Designing an antibody Fv against a DUF3077 domain-containing protein

A helical surface rich in carboxylates poses an awkward chemical problem: acidic side chains are costly to strip of water, yet a binder must come close to reach the nonpolar groups between them. The site studied here, on a DUF3077 domain-containing protein, was a surface of this kind. All structures and binding effects below were computed, and however reasonable they seem, none was measured.

Target sequence: MIKPTPNPPISLFTVADHLKTEDLLVNLTETLASAEALMSDFAFELDGAKREGALGVTQLIGLAKLLADRVLESSERLTA

Starting Fv: VH: EVQLQQSGTVLARPGASVKMSCEASGYITPALWTHWVKQRPGQGLEWIGAIQENLGIRSYIQKFKGKAKLTAVTSTTSVYMELSSLTNEDSAVYYCTLVRRARGIDYWGQGTLVTVSA VL: EIVLTQSPVTLSVTPGDSVSLSCRASRDVGSRFHWFQQTSHESPRLLIKYASELMSGIPSRFSGSGSGTDFTLSINSVETEDFGMYFCQQAIIIQLTFGGGTKLEIK

Predicted starting complex, target first:
Amino acid sequence: MIKPTPNPPISLFTVADHLKTEDLLVNLTETLASAEALMSDFAFELDGAKREGALGVTQLIGLAKLLADRVLESSERLTA
Amino acid sequence: EVQLQQSGTVLARPGASVKMSCEASGYITPALWTHWVKQRPGQGLEWIGAIQENLGIRSYIQKFKGKAKLTAVTSTTSVYMELSSLTNEDSAVYYCTLVRRARGIDYWGQGTLVTVSA
Amino acid sequence: EIVLTQSPVTLSVTPGDSVSLSCRASRDVGSRFHWFQQTSHESPRLLIKYASELMSGIPSRFSGSGSGTDFTLSINSVETEDFGMYFCQQAIIIQLTFGGGTKLEIK
């Protein structure tokens, strides 16, 4: 079972200054995909209005992921 | 390209423990999850659990809680699974897979064969 | 927990036959659903991602359809290299649930 939302550790995400935009976008899209999956799992444990709210959040995360992936595809073409 | 190399075949006795490794080479984003899957001979694929070290998350299916323990070394790309209190039911091939969920791509290790016999 | 039920368990065919494999999910998984092939003693290989997107290098005789709870993998004119195990997988949650598998074997 995945732990419930723990307090994020201080070093949970540290962005190195020299990372390429492409690397940052890969991390962003994977983080969003993980969040989408975690929220979907949470939504399956809820009913009624709470479930509908959680599914709405999942959809918003999905939209953010789609947009980030489009930017990543453009970045990959530029660096190819 | 990402490649996963798993540790070698293990022959163990009932009641023992085994610790196996999964090491990735190539570019890996810290956001990825490493999953572990069991396959007994001639049977299907059974999800054991997953680890995301940077978030400190370890997830197991109920059947494997207390049986499997997932660990990682934060400064490396190595993930470990320890199986305890081995029985004949634990004889299987164990795969690690690194899932790029945003792209629908995964990478699979070659499998570690564990044989438990008296 | 999300349960995936594959049918049939075994499908015996002659090369050249066309076949369909079915997978049903216990909950709506949208299109977060994949098909894997395992031939011989190797690790599984991803054939189709997101229910219908054929992976690079996979022959066009393979296709997938469905969404939600009912999914189908089709093989048009089975070739000898296609015999082996086929697994469906949901990936809508972190736990990656697999179906029990369909064995495609030569008649």

Binder residues are marked HC (heavy chain) or LC (light chain), and unmarked numbered residues belong to the target. Numbering is sequential along each chain and follows no antibody scheme. Each mutant was compared with the parent sequence, meaning the best design up to that point.

Mutant 1. Lysine was put in place of HC Arg58, a CDR-H2 residue with no lasting contact with the target. The calculation was essentially indifferent, and the parent sequence was kept. Lysine found no steady partner either, so exchanging one positive side chain for another away from the interface probably mattered little.

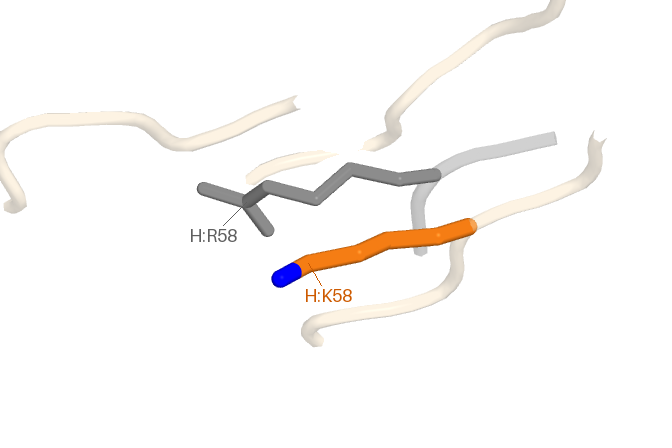
Lysine in place of HC Arg58, with the old side chain gray and the new one orange; target residues, blue in these close-ups, are too distant to appear here. These views use one predicted model apiece and draw its polar contacts as dashes; only those that persist from model to model count as bonds in the text.

Mutant 2. Glutamate was introduced in place of LC Ile94, which lay in CDR-L3 against Ala37 and Leu38. This mutant came out behind in the prediction and was dropped. It could not be placed reliably on the target, so its contacts were unknown. A carboxylate would presumably lose water at this nonpolar patch without gaining a partner, and it would also lie near the acidic Asp41.

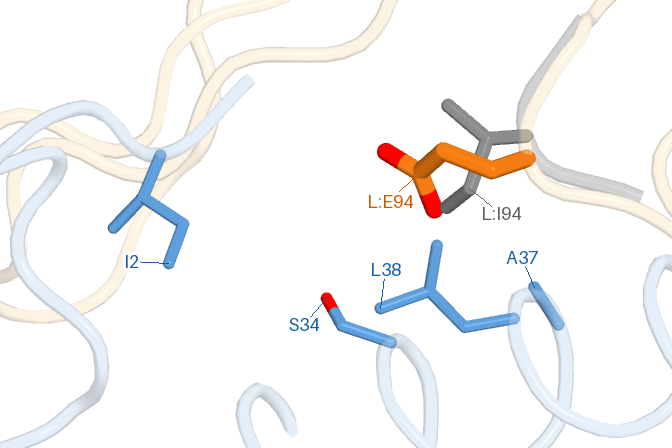
Glutamate in place of LC Ile94, with the target's Ile2, Ser34, Ala37 and Leu38.

Mutant 3. Two mutations came together: glutamate in place of HC Arg103, which formed a salt bridge from CDR-H3 to Asp69, and threonine in place of LC Ile94, the neighbor of Ala37 and Leu38. The calculation disfavored the pair, and the parent sequence stood. No dependable binding geometry emerged. Charge reversal could have turned attraction to Asp69 into repulsion, while threonine offered less nonpolar surface than isoleucine. Either could explain the loss, although the glutamate result had already suggested that LC position 94 preferred a hydrophobic residue.

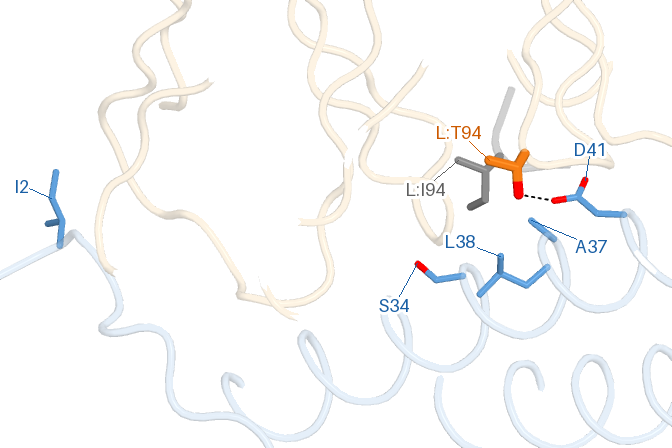
Threonine in place of LC Ile94, with the target's Ile2, Ser34, Ala37, Leu38 and Asp41.

Mutant 4. This mutant carried serine in place of HC Arg100 and alanine in place of LC Arg32. The former arginine paired with Glu30, and the latter, in CDR-L1, paired with Glu36 while sitting near the like-charged Lys65. The mutant came out behind in the prediction and was not kept. Its position on the target was uncertain. Relief from Lys65 apparently did not repay the removal of the partners of both glutamates, but the two mutations could not be judged separately.

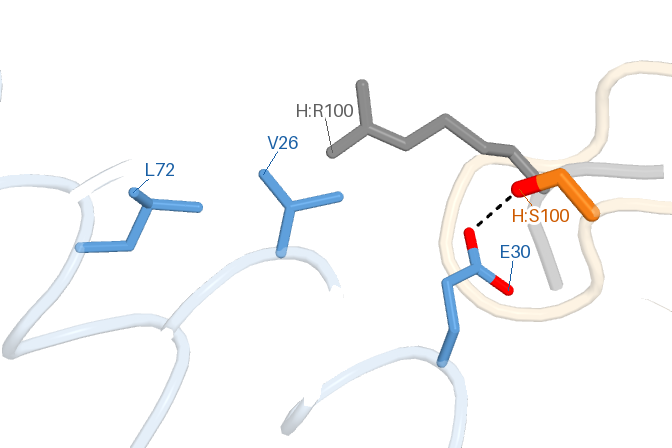
Serine in place of HC Arg100, with the target's Val26, Glu30 and Leu72.

Mutant 5. Leucine was tried in place of HC Trp33, a CDR-H1 residue that hydrogen-bonded to Ser34 and rested against both Ser34 and Leu38. The calculation strongly disfavored this single mutation, and it was discarded. The model no longer settled on a trustworthy complex. Leucine is hydrophobic but lacks the broad ring and the NH donor of indole, so the site probably depended on tryptophan's shape, its hydrogen bond, or both.

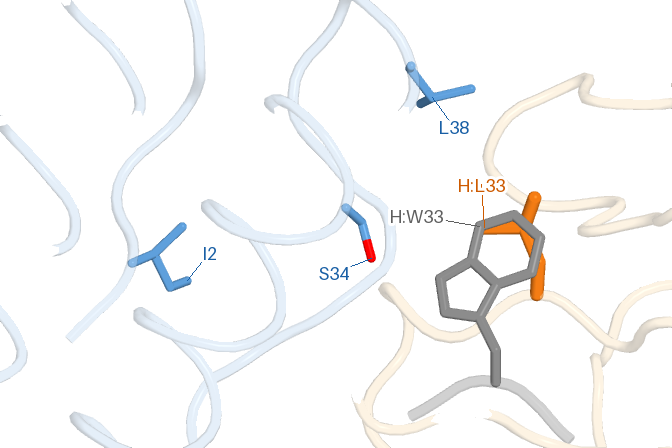
Leucine in place of HC Trp33, with the target's Ile2, Ser34 and Leu38.

Mutant 6. Alanine was put in place of HC Leu55, which touched Phe13 from CDR-H2. The prediction came out about level, leaving the parent sequence unchanged. Alanine made no steady contact, while HC Ala31 gained a backbone hydrogen bond to Asn27. Either the Phe13 contact was worth little or the new bond made up for it.

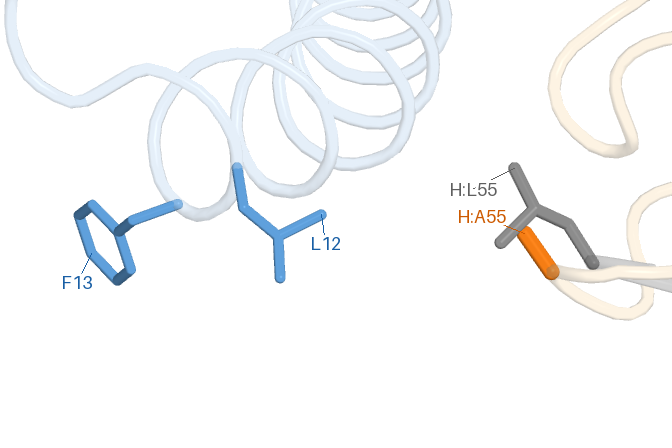
Alanine in place of HC Leu55, with the target's Leu12 and Phe13.

Mutant 7. Arginine in place of HC Tyr27 was combined with leucine in place of LC Ile93. The tyrosine, in CDR-H1, only grazed Asp23, Val26 and Asn27, whereas the isoleucine, in CDR-L3, lay against Ser40, Asp41 and Phe44. The combination was disfavored by the calculation and set aside. Arginine did form a salt bridge with Asp23, leucine kept the same neighbors, and LC Ile94 gained contact with Asp41, including a backbone hydrogen bond. However, the hydrogen bond from HC Thr29 to Asn27, the salt bridge from HC Arg100 to Glu30 and the contact of LC Ile92 with Phe44 all disappeared. These scattered losses may have outweighed the new ion pair.

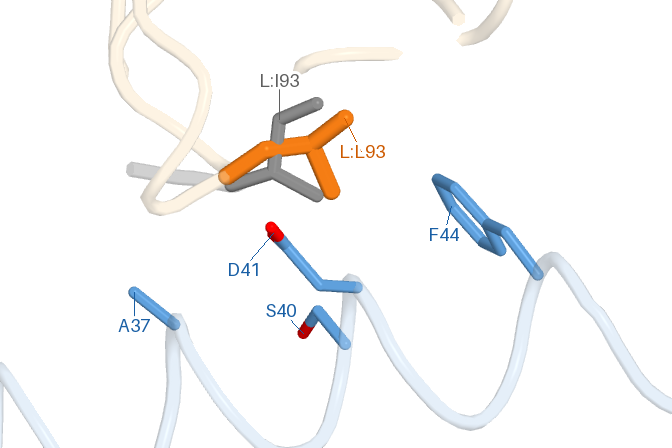
Leucine in place of LC Ile93, with the target's Ala37, Ser40, Asp41 and Phe44.

Mutant 8. Glutamate was introduced in place of LC Arg27, a CDR-L1 residue that leaned on Phe44 and hydrogen-bonded to its backbone. The calculation favored this mutation, and the mutant became the parent sequence. Glutamate gave up the hydrogen bond but stayed against Phe44 and formed a salt bridge with Arg51; elsewhere, HC Pro30 loosened from Asn27. The likely lesson was that local charge counted for more than net charge, since this corner of an acidic target was positive.

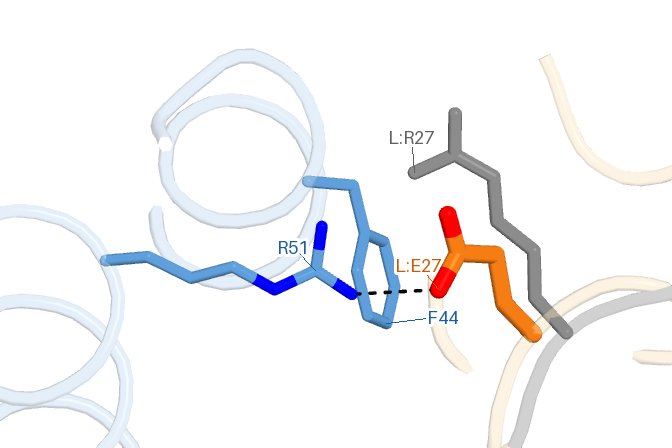
Glutamate in place of LC Arg27, with the target's Phe44 and Arg51.

Mutant 9. Lysine was put in place of HC Arg100, the CDR-H3 partner of Glu30, and valine in place of LC Ile92, which touched Phe44 from CDR-L3. This mutant came out far behind in the prediction and was dropped. No reliable arrangement of the complex was found. Both mutations looked conservative, but lysine lacks the flat guanidinium group and valine is a carbon smaller than isoleucine. Either difference could have spoiled a close fit.

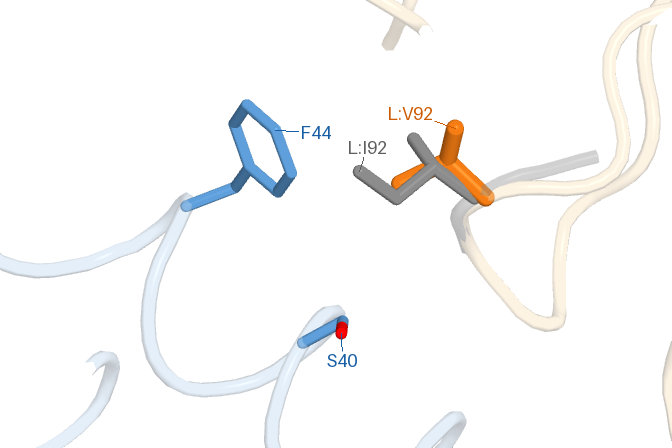
Valine in place of LC Ile92, with the target's Ser40 and Phe44.

Mutant 10. The center of CDR-H3 received tryptophan in place of HC Arg101 and serine in place of HC Ala102. Both old residues made backbone hydrogen bonds to Glu30, with the arginine lying over Ala33 and Ala37 and the alanine against Thr29 and Glu30. The pair was heavily disfavored by the calculation and was not carried forward. How it would sit on the target remained unresolved. A rigid indole or an added hydroxyl may have been hard to accommodate where the loop's main chain came so close to the helix.

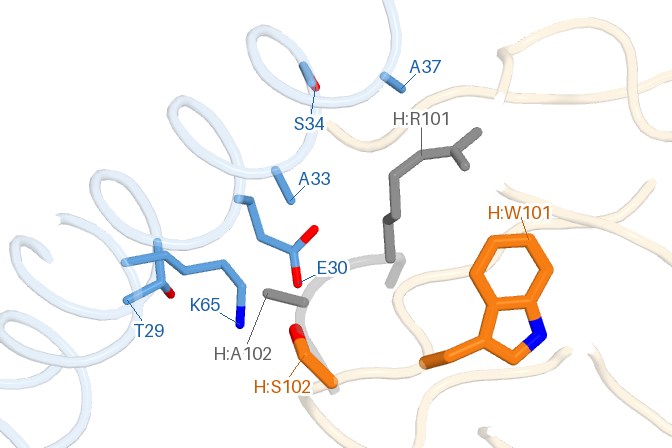
Tryptophan in place of HC Arg101 and serine in place of HC Ala102, laid onto the earlier design's pose, with the target's Thr29, Glu30, Ala33, Ser34, Ala37 and Lys65.

Mutant 11. In CDR-H1, tyrosine was put in place of HC Thr29, which hydrogen-bonded to Asn27, and phenylalanine in place of HC Pro30, which by then only brushed that residue. The mutant came out ahead in the prediction, and both mutations entered the parent sequence. Tyrosine spread across Asp23, Val26 and Asn27, while phenylalanine settled against Asn27 and made a backbone hydrogen bond to it. HC Ala31 also gained a backbone bond to Asn27, and HC Tyr27 now touched and hydrogen-bonded to Asp23. The rings probably covered more of the helix, and removing proline supplied a backbone NH and may have let the loop adjust. The credit belonged to the pair.

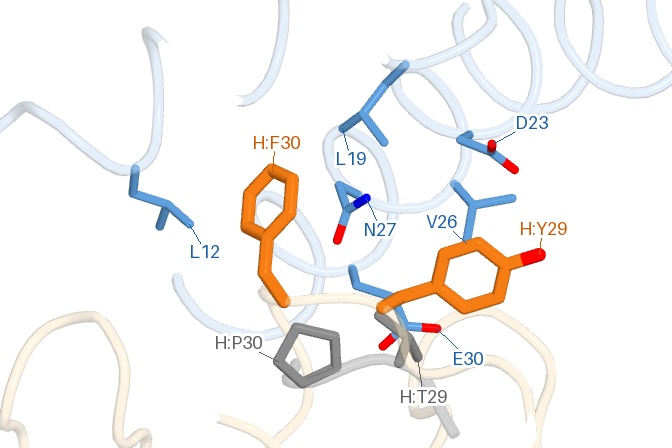
Tyrosine in place of HC Thr29 and phenylalanine in place of HC Pro30, with the target's Leu12, Leu19, Asp23, Val26, Asn27 and Glu30.

Mutant 12. Arginine in place of HC Tyr29, which covered Asp23, Val26 and Asn27, came with leucine in place of LC Ile92, beside Phe44. The calculation strongly disfavored the result, so the parent sequence was retained. Arginine touched only Val26 and formed no salt bridge with Asp23, while leucine contacted Ser40 as well as Phe44. Lost aromatic coverage was a plausible cause, though the LC mutation could also have contributed.

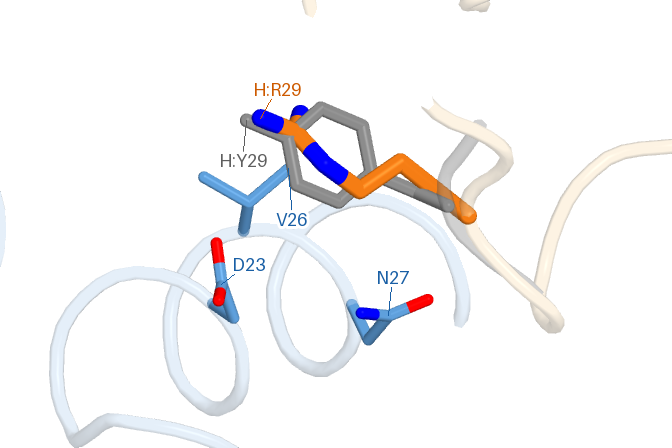
Arginine in place of HC Tyr29, with the target's Asp23, Val26 and Asn27.

Mutant 13. Tyrosine was put in place of LC Arg32, which paired with Glu36 but lay close to Lys65, and lysine in place of LC Gln95, a CDR-L3 residue without a steady partner. These mutations were favored by the calculation and joined the parent sequence. Tyrosine hydrogen-bonded to both Glu36 and Lys65, and lysine formed a salt bridge with Asp41, although HC Ala102 lost its packing against Glu30. A neutral hydroxyl can both donate and accept hydrogen bonds, so it probably suited a pair of opposite charges, which the alanine tried earlier could not engage. The share due to the new lysine was not isolated.

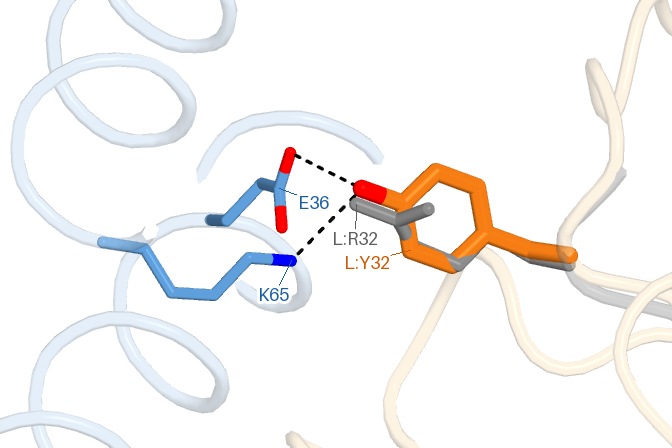
Tyrosine in place of LC Arg32, with the target's Glu36 and Lys65.

Mutant 14. Phenylalanine was tried in place of LC Ile92, the neighbor of Phe44. It came out behind in the prediction, and isoleucine stayed. The ring touched Ser40 and Phe44, HC Phe30 reached Phe13, HC Arg100 regained a salt bridge with Glu30 that had lapsed, and LC Ile94 made a main-chain hydrogen bond with Ala37. These gains did not explain the outcome. Since valine and leucine had also appeared only in disfavored mutants, the particular shape of isoleucine may have mattered.

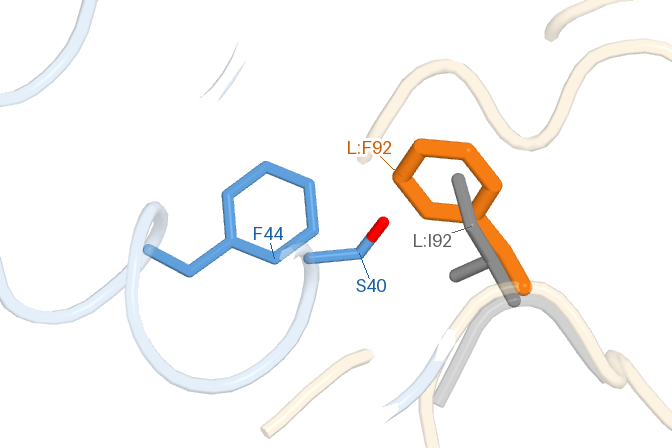
Phenylalanine in place of LC Ile92, with the target's Ser40 and Phe44.

Mutant 15. Glycine in place of HC Leu32, in CDR-H1, was paired with lysine in place of HC Arg100. Both old side chains lay against Glu30. The prediction put this mutant far behind, and it was discarded. Lysine still touched Glu30 and HC Ala102 regained its packing there, but glycine had no steady contact, and HC Tyr27 and HC Tyr29 both let go of Asp23. Glycine may have loosened CDR-H1, though lysine at HC position 100 had also featured in an earlier large loss.

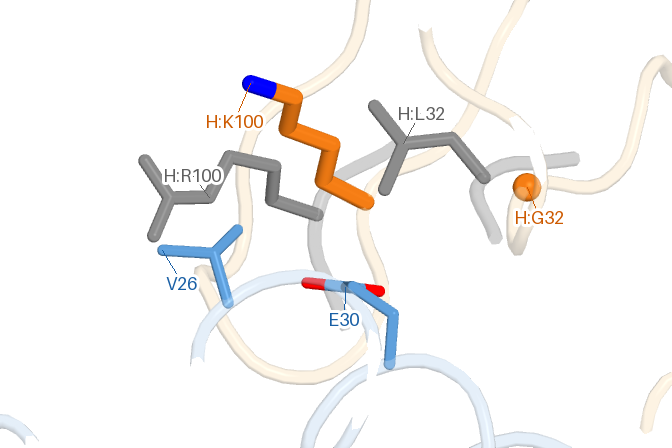
Glycine in place of HC Leu32 and lysine in place of HC Arg100, with the target's Val26 and Glu30.

Mutant 16. Tyrosine was introduced in place of HC Asn54, a CDR-H2 residue that had no regular contact with the target. The calculation showed no real preference, and the parent sequence remained. Tyrosine reached Ser11 and Leu12 and hydrogen-bonded to the backbone of Leu12. As with the Phe13 contact earlier, touching this peripheral stretch seemed to add little.

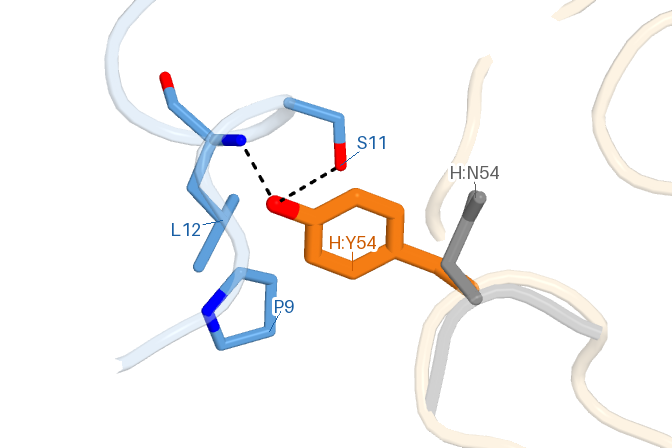
Tyrosine in place of HC Asn54, with the target's Pro9, Ser11 and Leu12.

Mutant 17. Serine was put in place of HC Arg100, which rested on Glu30, and lysine in place of HC Arg101, which touched Ala33 and made a backbone hydrogen bond to Glu30. The calculation disfavored the pair by a wide margin, and neither mutation was kept. Serine hydrogen-bonded to Glu30 and lysine preserved the old contacts, but the binder shifted on the target. HC Ala31 met Thr31, HC Ala102 packed against Glu30 and LC Ile94 made a backbone bond to Asp41. Meanwhile, HC Tyr27 lost its hydrogen bond to Asp23, HC Tyr29 left that residue, and HC Ala31 lost its backbone bond to Asn27. The arginines may therefore have helped to position the whole binder.

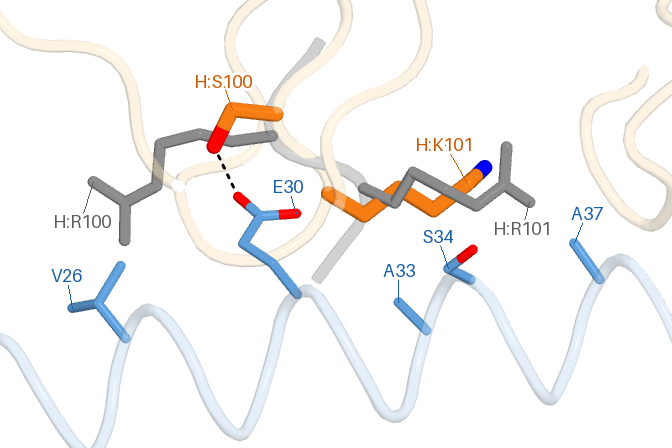
Serine in place of HC Arg100 and lysine in place of HC Arg101, with the target's Val26, Glu30, Ala33, Ser34 and Ala37.

The best design overall was mutant 13, which carried HC Tyr29, HC Phe30, LC Glu27, LC Tyr32 and LC Lys95 as its mutations. It came out far ahead of the starting Fv in the prediction, although its modelled interface was only moderately certain.

Final Fv: VH: EVQLQQSGTVLARPGASVKMSCEASGYIYFALWTHWVKQRPGQGLEWIGAIQENLGIRSYIQKFKGKAKLTAVTSTTSVYMELSSLTNEDSAVYYCTLVRRARGIDYWGQGTLVTVSA VL: EIVLTQSPVTLSVTPGDSVSLSCRASEDVGSYFHWFQQTSHESPRLLIKYASELMSGIPSRFSGSGSGTDFTLSINSVETEDFGMYFCQQAIIIKLTFGGGTKLEIK

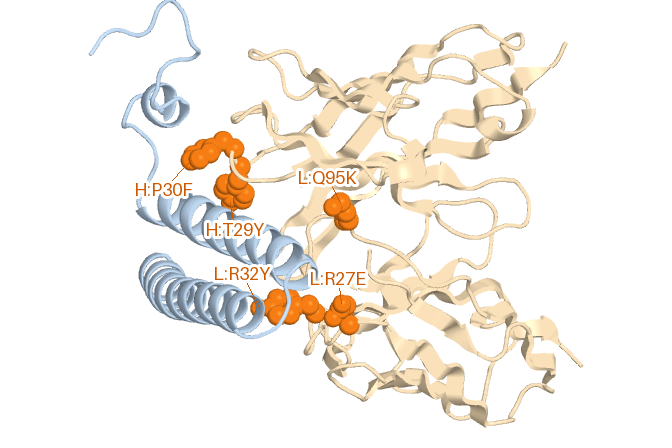
The whole final complex, with the target pale blue, the binder pale orange and the side chains that differ from the start shown as orange spheres.

The predictions favored a binder that followed the target helix from Asp23 to Phe44 and matched each patch in turn. At one end, they favored aromatic residues at HC positions 27, 29 and 30, around Asp23, Val26 and Asn27. In the middle, the preferred design kept HC Leu32 and HC Arg100 against Glu30, HC Arg101 and the small HC Ala102 close to the helix, and above all HC Trp33 at Ser34 and Leu38. At the other end, it kept isoleucines at LC positions 92 to 94, covering the stretch from Ala37 to Phe44.

Charges were best matched locally: LC Glu27 with Arg51, LC Lys95 with Asp41, HC Arg103 with Asp69 and Glu76, and the neutral LC Tyr32 between Glu36 and Lys65. Several of these preferences rested only on paired mutations. The predictions argued against leucine for HC Trp33, a carboxylate at LC position 94 and an aromatic ring at LC position 92. Every mutant that replaced a CDR-H3 arginine or put arginine into CDR-H1 was also disfavored, while changes in CDR-H2 made little difference to predicted binding.